A greasy patch ringed with charges asks two things of a binder: nonpolar side chains that fit the middle, and polar ones that can pay for the water they displace at the edge. That was the problem posed by this site on a HEAT repeat protein from Actinomycetes, and the starting point was a 63-residue minibinder made of two helices.

Target sequence: MGAASSAKVLATGSAWRLTGRAAAGRRLVDAVNQGSENEQTIAAIFLVKAGDRAVPLIHEGLTAYEPSPTLVEILGSIGTDTARLELQRVASNGSPDLAQAAQRALRTLDEIDRSQS

Starting binder: DAAEAFLRRIRRRFKRLLREIRESGLPPRIVRALRDELAKNFDEFERRVRRRLRAARRRRRRR

Predicted structure:
Amino acid sequence: MGAASSAKVLATGSAWRLTGRAAAGRRLVDAVNQGSENEQTIAAIFLVKAGDRAVPLIHEGLTAYEPSPTLVEILGSIGTDTARLELQRVASNGSPDLAQAAQRALRTLDEIDRSQS
Amino acid sequence: DAAEAFLRRIRRRFKRLLREIRESGLPPRIVRALRDELAKNFDEFERRVRRRLRAARRRRRRR
Repeated sequence: MGAASSAKVLATGSAWRLTGRAAAGRRLVDAVNQGSENEQTIAAIFLVKAGDRAVPLIHEGLTAYEPSPTLVEILGSIGTDTARLELQRVASNGSPDLAQAAQRALRTLDEIDRSQS
Repeated sequence: DAAEAFLRRIRRRFKRLLREIRESGLPPRIVRALRDELAKNFDEFERRVRRRLRAARRRRRRR
């Protein structure tokens, strides 16, 4: 049952945006890895909006016991050079599911780079 | 494109989330406050992703 837990994740995301406290950002990453569909959705919204600020926290979350491939998709949506470097690490060193997701994200970024000649 | 697919998935889940909040039994003013705040954040998320996708599409079409 989700309205109270959704409000809590929303409040956590807003607090992280306003304060920058790493503990709040880590709770968002944990919600992607371990949360309900609703909690994961709210957390993903905040992490993509944060851009490069989210990348170190996502890196930590990708080292967790059972990281979600959704963290990799978030990196692909951030799409910055910083996020690309993390995607390259995951493609080389991650589990098969994570590496496959990272390869998909990198193919999109490579298409953009190729267009620059 | 992986980013487009992710955006579509998050949008579908977001619509379900809003429906669940509406059907939660919470007072209408609480439902409205939650919906408004969530929608604001989703709109910011969607704008960021679409801006990146538009830039990529423009580069593919340029000569």

All structures and outcomes here were computed, by predicting each complex and comparing the interfaces, and none was measured.

The binder's first helix laid Phe6 against target Thr70, Glu73, Ile74 and Ser77, and Leu17 against target Asn38 and Ile42. From both helices, binder Ile10, Phe14, Phe42 and Phe45 converged on target Ile45. Around the rim, binder Arg9, Arg16 and Glu44 formed salt bridges with target Glu73, Glu37 and Lys49, respectively. Each step applied a set of mutations to the best binder so far, called the reference, and they were kept only if the result improved on it.

The first step, Asp1→Asn + Leu34→Ile + Asn41→Arg, ranked worse than the starting design. Binder Asn41 had rested on target Phe46 and hydrogen-bonded to target Lys49. Arginine kept the first contact, lost the second and put its positive charge close to target Arg17, a plausible source of repulsion. The binder's Glu44 also lost its salt bridge. Meanwhile, Asn1 settled against target Thr108, and position 34 shifted from target Ala7 to Leu10.

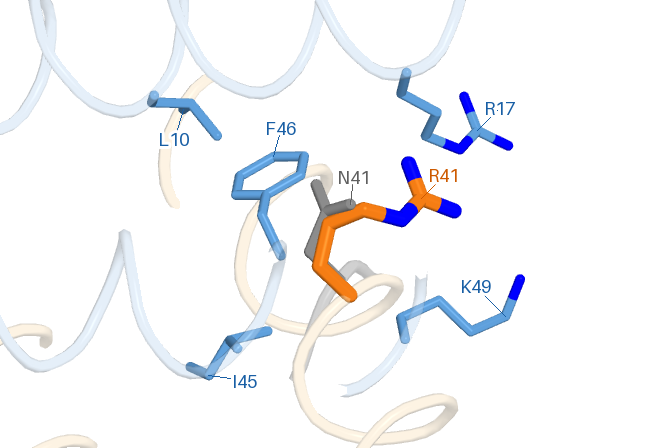
Asn41→Arg near target Arg17, Phe46 and Lys49, with the old side chain in gray, the new one in orange and target residues in blue. Here and below, any dashes link polar atoms that lie close in one sampled model; a bond that most other predictions lack is treated as absent in the text.

With Asn41→Tyr + Phe45→Tyr + Arg59→Thr, the binder was predicted to bind far worse, and no reliable complex emerged. Binder Phe45 had lain across target Ile45, Val48 and Lys49, where an added hydroxyl might struggle to find a partner. The ring at 41 may also have been too bulky for the space by target Phe46, while the shorter Thr59 replaced an arginine that had touched target Ser115.

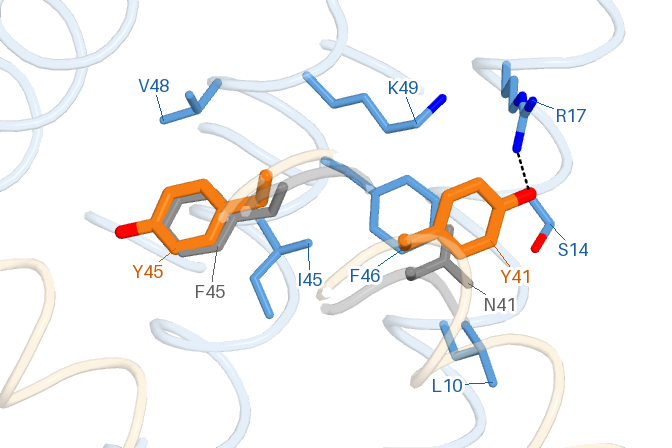
Asn41→Tyr and Phe45→Tyr beside target Ile45, Phe46, Val48 and Lys49.

Phe14→Tyr + Leu38→Phe + Arg52→Lys made the modelled interaction much weaker. Tyr14 left target Ile45 and only grazed Thr41. Phe38 kept the leucine's contacts with target Leu10 and Ile42 and added Ser6, so its contacts revealed no obvious fault. At 52, arginine had hydrogen-bonded to the backbone of target Gly76, whereas lysine lay against Ile112 without that bond. A guanidinium group can donate hydrogen bonds in several directions, which may suit exposed backbone better than lysine's single amine.

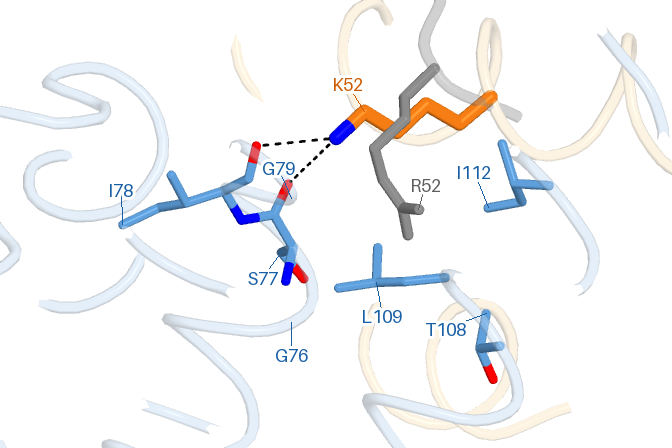
Arg52→Lys near target Gly76, Gly79 and Ile112.

Leu17→Glu + Glu37→Leu + Ala56→Ile also underperformed badly in silico. Glu17 made hydrogen bonds to target Ser6 and Asn38, but it gave up the leucine's packing on target Ile42, and binder Phe14 came away from target Ile45. Trading nonpolar contact for a partly buried charge was probably a poor bargain. Leu37 touched target Leu10 just as the glutamate had, and Ile56 lost the alanine's contact with target Ile112.

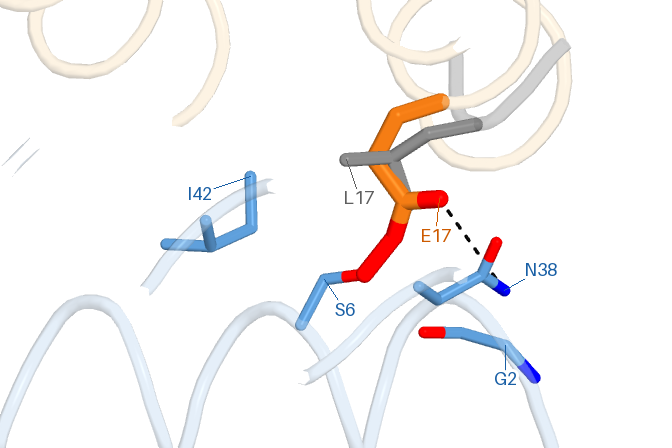
Leu17→Glu among target Ser6, Asn38 and Ile42.

Next came Ala2→Arg + Arg13→Ile + Leu34→Val, which ranked far worse and could not be placed on the target with confidence. Binder Arg13 had run along target Glu37 and Thr41 and hydrogen-bonded to Gln40, a job that isoleucine has neither the reach nor the polar tip to do. Arg2 also put a positive charge where alanine had touched target Arg104, and Val34 shortened a side chain that had reached target Ala7.

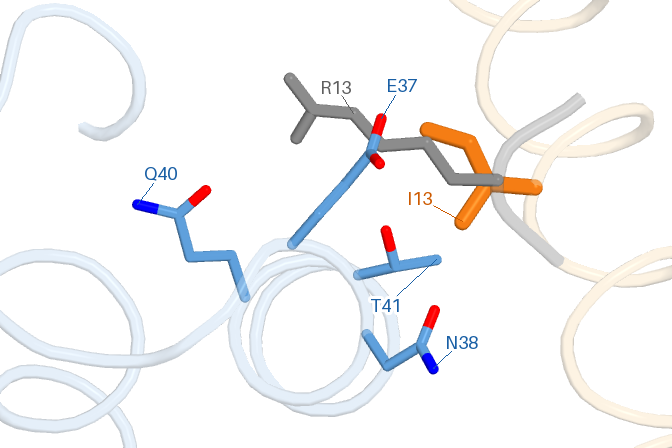
Arg13→Ile beside target Glu37, Gln40 and Thr41.

Predicted binding fell steeply for Phe45→Lys + Val49→Leu + Ala56→Leu, again without a dependable structure. Lysine replaced the ring covering target Ile45 and Val48 with a flexible, charged chain next to the target's own Lys49, making it the likeliest culprit. The other two mutations enlarged binder residues that had brushed target Val48 and Ser77 (position 49) or rested on target Ile112 (position 56).

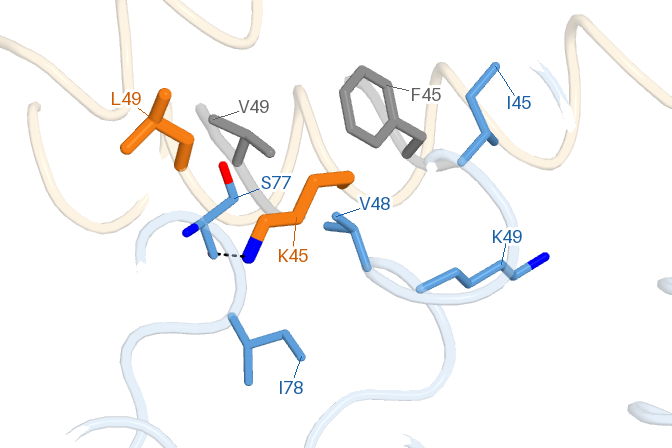
Phe45→Lys and Val49→Leu near target Ile45, Val48, Lys49 and Ser77.

Arg9→Tyr + Leu17→Ala + Phe42→Leu ranked far below the reference, and its binding mode was unresolved. Each mutation took something away: the charge that paired with target Glu73, most of the side chain that covered target Asn38 and Ile42, and a ring that met target Ile45. Their separate costs could not be told apart.

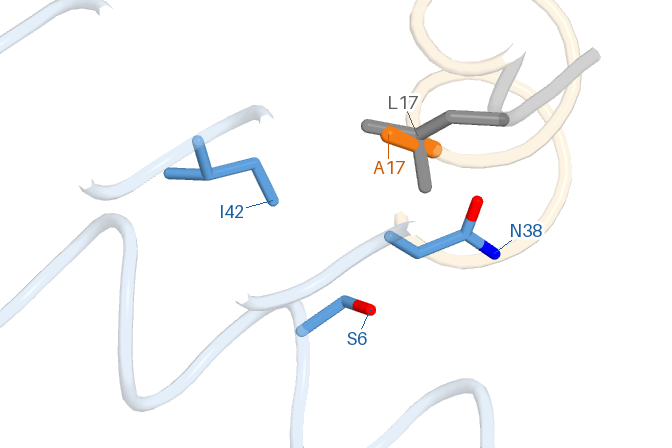
Leu17→Ala near target Ser6, Asn38 and Ile42.

Ala3→Met + Leu17→Ile + Glu37→Ala strengthened the modelled interaction. Binder Ala3 had made no lasting contact, but the longer methionine reached target Thr108 and Ile112. Ile17 retained the leucine's contacts with target Asn38 and Ile42 and added Thr41, while Ala37 still touched target Leu10 without bringing a charge to it. Elsewhere, binder Ile21 met target Ala3, although binder Phe6 lost target Thr70. Broader nonpolar packing was a reasonable explanation, though no single mutation could claim it. All three were carried forward as the new reference.

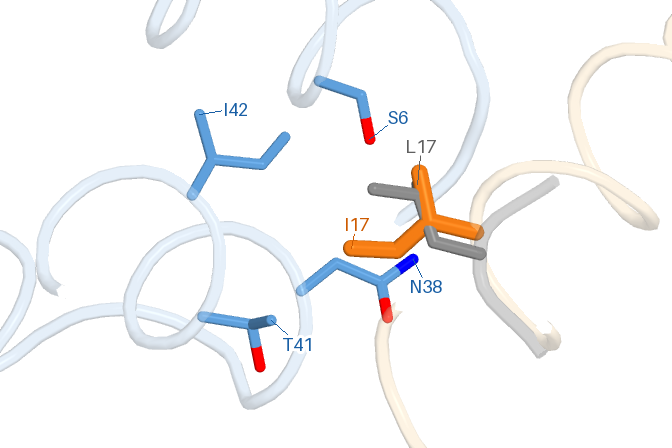
Leu17→Ile among target Asn38, Thr41 and Ile42.

Against that reference, Arg13→Tyr + Arg48→Gly + Arg60→Trp was predicted to bind worse. Tyr13 still lay along target Glu37 and Thr41, but offered Glu37 a neutral hydrogen bond in place of a salt bridge and lost the bond to Gln40. Gly48 gave up the arginine's packing and backbone hydrogen bond at target Lys49, and glycine also tends to loosen a helix. Trp60 let go of target Glu111, and binder Phe14 slipped off target Ile45.

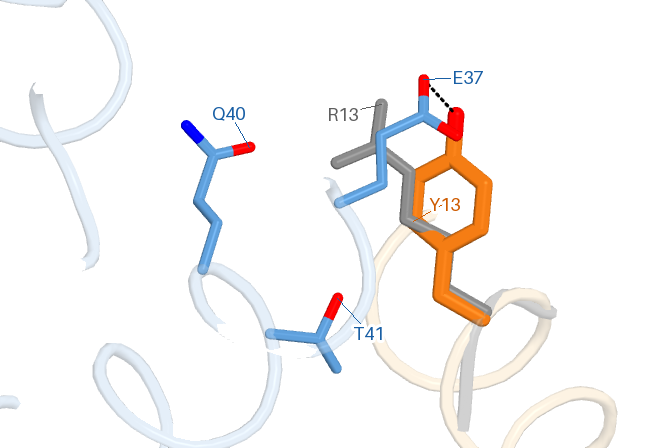
Arg13→Tyr beside target Glu37, Gln40 and Thr41.

Phe6→Ile + Leu38→Pro + Ala56→Gly fell far behind in silico and yielded no trustworthy complex. Proline in the middle of the second helix probably disturbed the fold, besides removing a leucine that had touched target Leu10 and Ile42. Isoleucine may have been a poor substitute for the flat ring lying on target Glu73, Ile74 and Ser77, and Gly56 had no side chain to offer target Ile112.

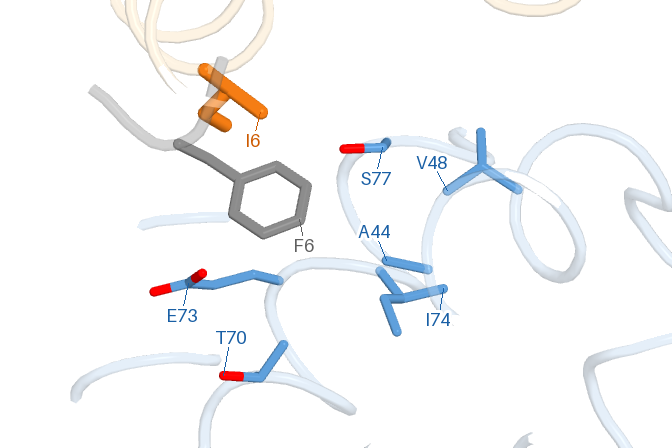
Phe6→Ile near target Glu73, Ile74 and Ser77.

For Ala2→Asn + Phe6→Tyr + Leu34→Gln, the ranking was again much worse and the placement uncertain. All three mutations made a nonpolar contact more polar, facing target Arg104, Ile74 and Ala7 respectively. Polar groups that shed water without gaining a partner are costly, though there was no reliable structure to confirm that this had happened.

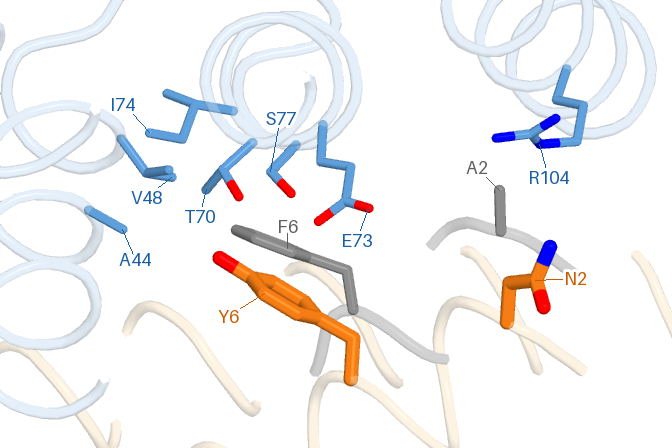
Phe6→Tyr and Ala2→Asn near target Glu73, Ile74, Ser77 and Arg104.

The modelled interaction weakened with Arg9→Glu + Arg48→Glu + Ala56→Asn. Reversing the charge at 9 broke the salt bridge to target Glu73 and left an acid near target Glu37. Glu48 might have been expected to pair with target Lys49, yet it made no steady contact, suggesting that the arginine's reach to the backbone mattered more than matching charges. Asn56 lost target Ile112, and binder Met3 and Arg52 each shed contacts too.

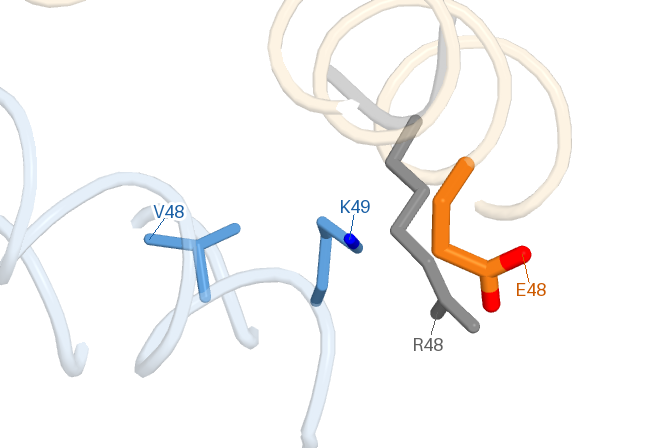
Arg48→Glu beside target Val48 and Lys49.

Phe6→Tyr + Glu44→Lys + Arg52→Leu was predicted to bind much worse. Tyr6 held on to target Ser77 but no longer lay against Glu73 or Ile74. Lys44 turned a salt bridge with target Lys49 into a glancing encounter between like charges. Leu52 still touched target Gly79, but its side chain could not replace the arginine's hydrogen bonds to the backbone of target Ile78 and Gly79.

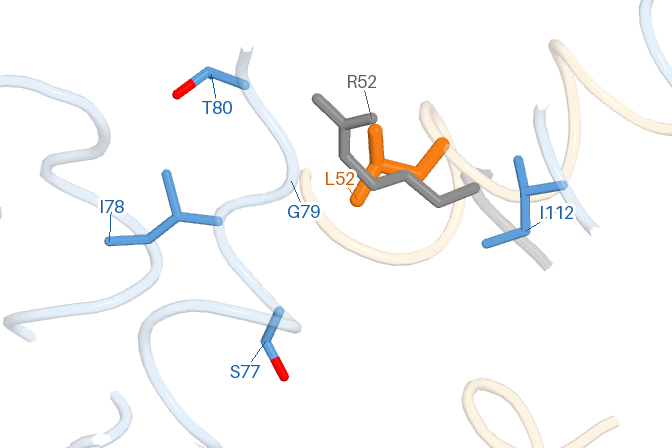
Arg52→Leu near target Ile78 and Gly79.

A large drop in rank followed Phe45→Glu + Arg48→Ala + Ala55→Leu, with no convincing arrangement of the two proteins. Glutamate at 45 fared no better than lysine had, suggesting that target Ile45 and Val48 called for a nonpolar cover despite the positive Lys49 next door. Ala48 removed the neighboring backbone hydrogen bond as well. Binder position 55 had only skimmed target Ser115 and Gln116.

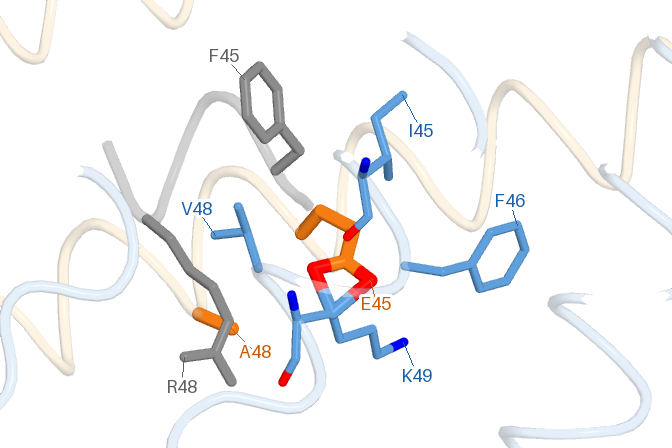
Phe45→Glu and Arg48→Ala facing target Ile45, Val48 and Lys49.

Phe6→Tyr + Phe14→His + Arg59→His underperformed the reference by a wide margin. Tyr6 again kept only target Ser77, and binder Ala2 again lost target Arg104, hinting that the extra hydroxyl displaced this end of the helix. The smaller, more polar His14 lost target Ile45, while His59 drifted from target Ser115 to faint contact with Gln116 and Ser117.

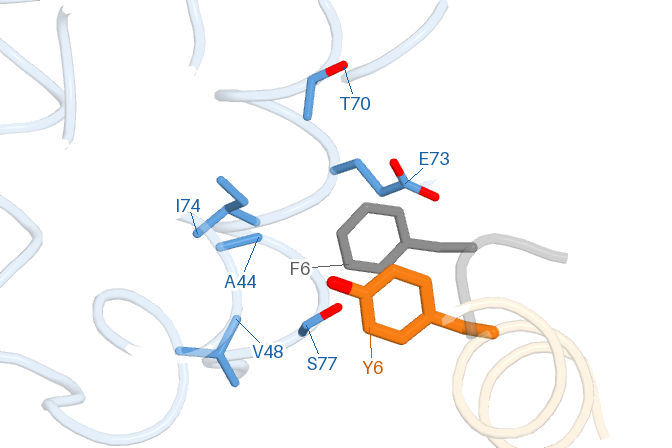
Phe6→Tyr beside target Glu73, Ile74 and Ser77.

Arg11→Lys + Glu23→Asn + Arg59→Lys left predicted binding essentially unchanged, so the reference stayed. Binder positions 11 and 23 had no regular contact with the target before or after. Lys59 kept target Ser115 and added Arg114, while binder Ala56 lost target Ile112. Mild changes away from the center were evidently tolerated.

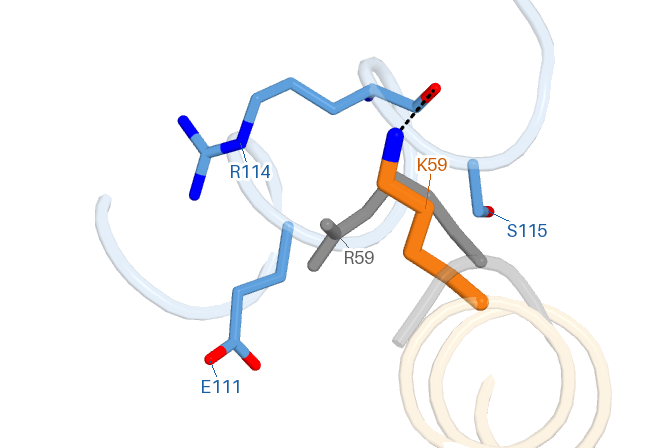
Arg59→Lys near target Arg114 and Ser115.

Ile17→Gln + Leu38→Ser + Asn41→Tyr ranked far worse, and the prediction gave no clear docking position. Binder Ile17 and Leu38 had both pressed on target Ile42, so making both polar probably stripped that patch of its nonpolar partners. Tyr41 once more put a large ring where a small amide had bonded to target Lys49.

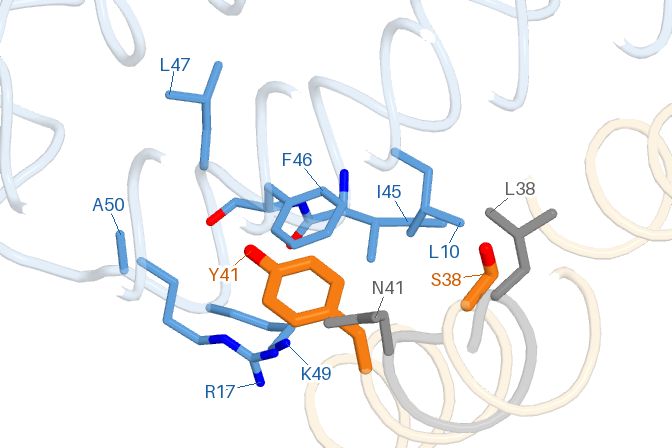
Asn41→Tyr and Leu38→Ser, laid onto the reference's pose near target Leu10, Arg17, Phe46 and Lys49.

Asp1→Ser + Asn41→Gln + Ala56→Pro outperformed the reference in silico. One methylene longer than asparagine, Gln41 hydrogen-bonded to both target Arg17 and Lys49 while staying against Phe46. A neutral amide can accept bonds from these basic residues without arginine's charge or tyrosine's bulk, which fit the earlier results at this position.

Ser1 touched target Thr108, where aspartate had made no steady contact. Pro56 moved from target Ile112 to Gln116 and the binder's tail rearranged, with Arg57 gaining a salt bridge to target Asp113 as Arg59 and Arg60 lost their contacts. Any of these changes could have contributed, and all three mutations passed into the new reference.

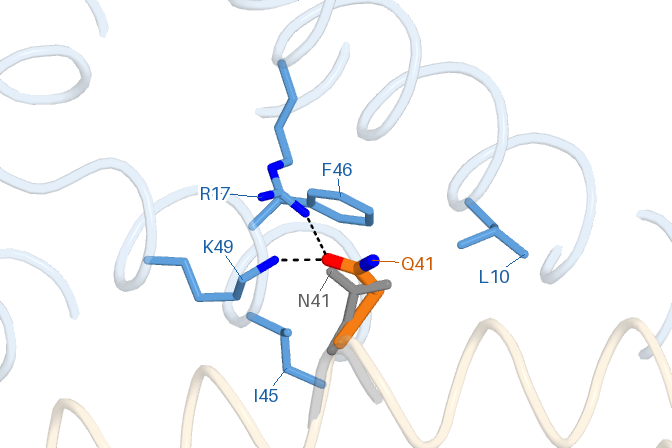
Asn41→Gln among target Arg17, Phe46 and Lys49.

Ser1→Leu + Ala2→Asn + Arg48→Ser gave a weaker modelled interaction. Binder Ser1 had touched target Thr108, and Ala2 had packed on target Arg104 while its backbone hydrogen-bonded to Thr108. Their larger replacements made only fleeting contact. Ser48 was apparently too short to keep the arginine's hydrogen bond to the backbone of target Val48, and binder Arg52 lost its packing on target Gly79.

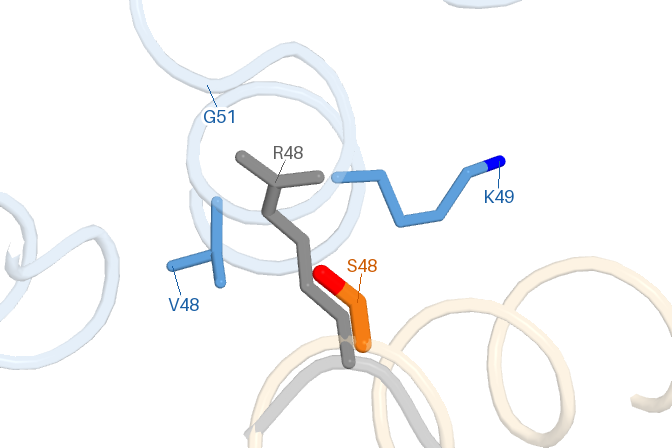
Arg48→Ser near target Val48 and Lys49.

The best design overall was therefore the one carrying Asp1→Ser + Ala3→Met + Leu17→Ile + Glu37→Ala + Asn41→Gln + Ala56→Pro. It ranked better than the start and its interface was confidently predicted.

Final binder: SAMEAFLRRIRRRFKRILREIRESGLPPRIVRALRDALAKQFDEFERRVRRRLRAPRRRRRRR

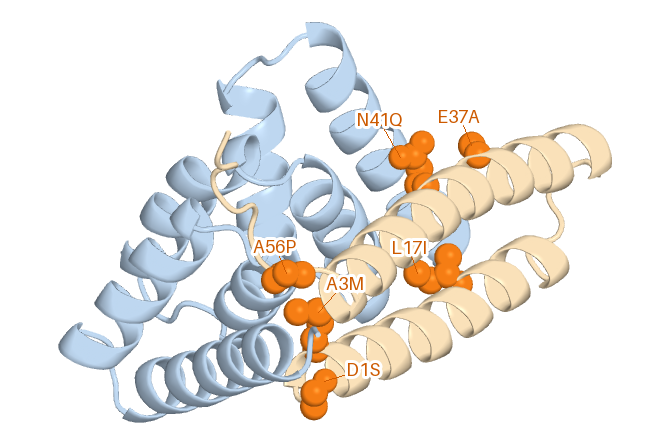
The final complex, with the target in pale blue, the binder in pale orange and the side chains that differ from the start as orange spheres.

Because mutations always came in groups, the lessons rest on recurring patterns. Above all, the predictions favored a nonpolar center: binder Ile10, Phe14, Phe42 and Phe45 around target Ile45, Phe6 by target Glu73 and Ser77, and Ile17 and Leu38 on target Ile42. They also favored Leu34 against target Ala7 and Met3 reaching target Thr108 and Ile112, with small residues at binder positions 1 and 2.

At the rim, the predictions favored binder arginines at 9 and 13 facing target Glu73 and Glu37, and at 48 and 52 reaching the target's backbone. Target Arg17 and Lys49 were best met by a neutral glutamine at 41 and a glutamate at 44. Of the replacements tried at 56, only proline appeared in an improved design. What the predictions argued against was adding charges or hydroxyls to the nonpolar center, even as modestly as phenylalanine to tyrosine, along with replacing those rim arginines, putting proline inside a helix, or pointing positive charge at target Arg17 and Lys49 from positions 41 and 44.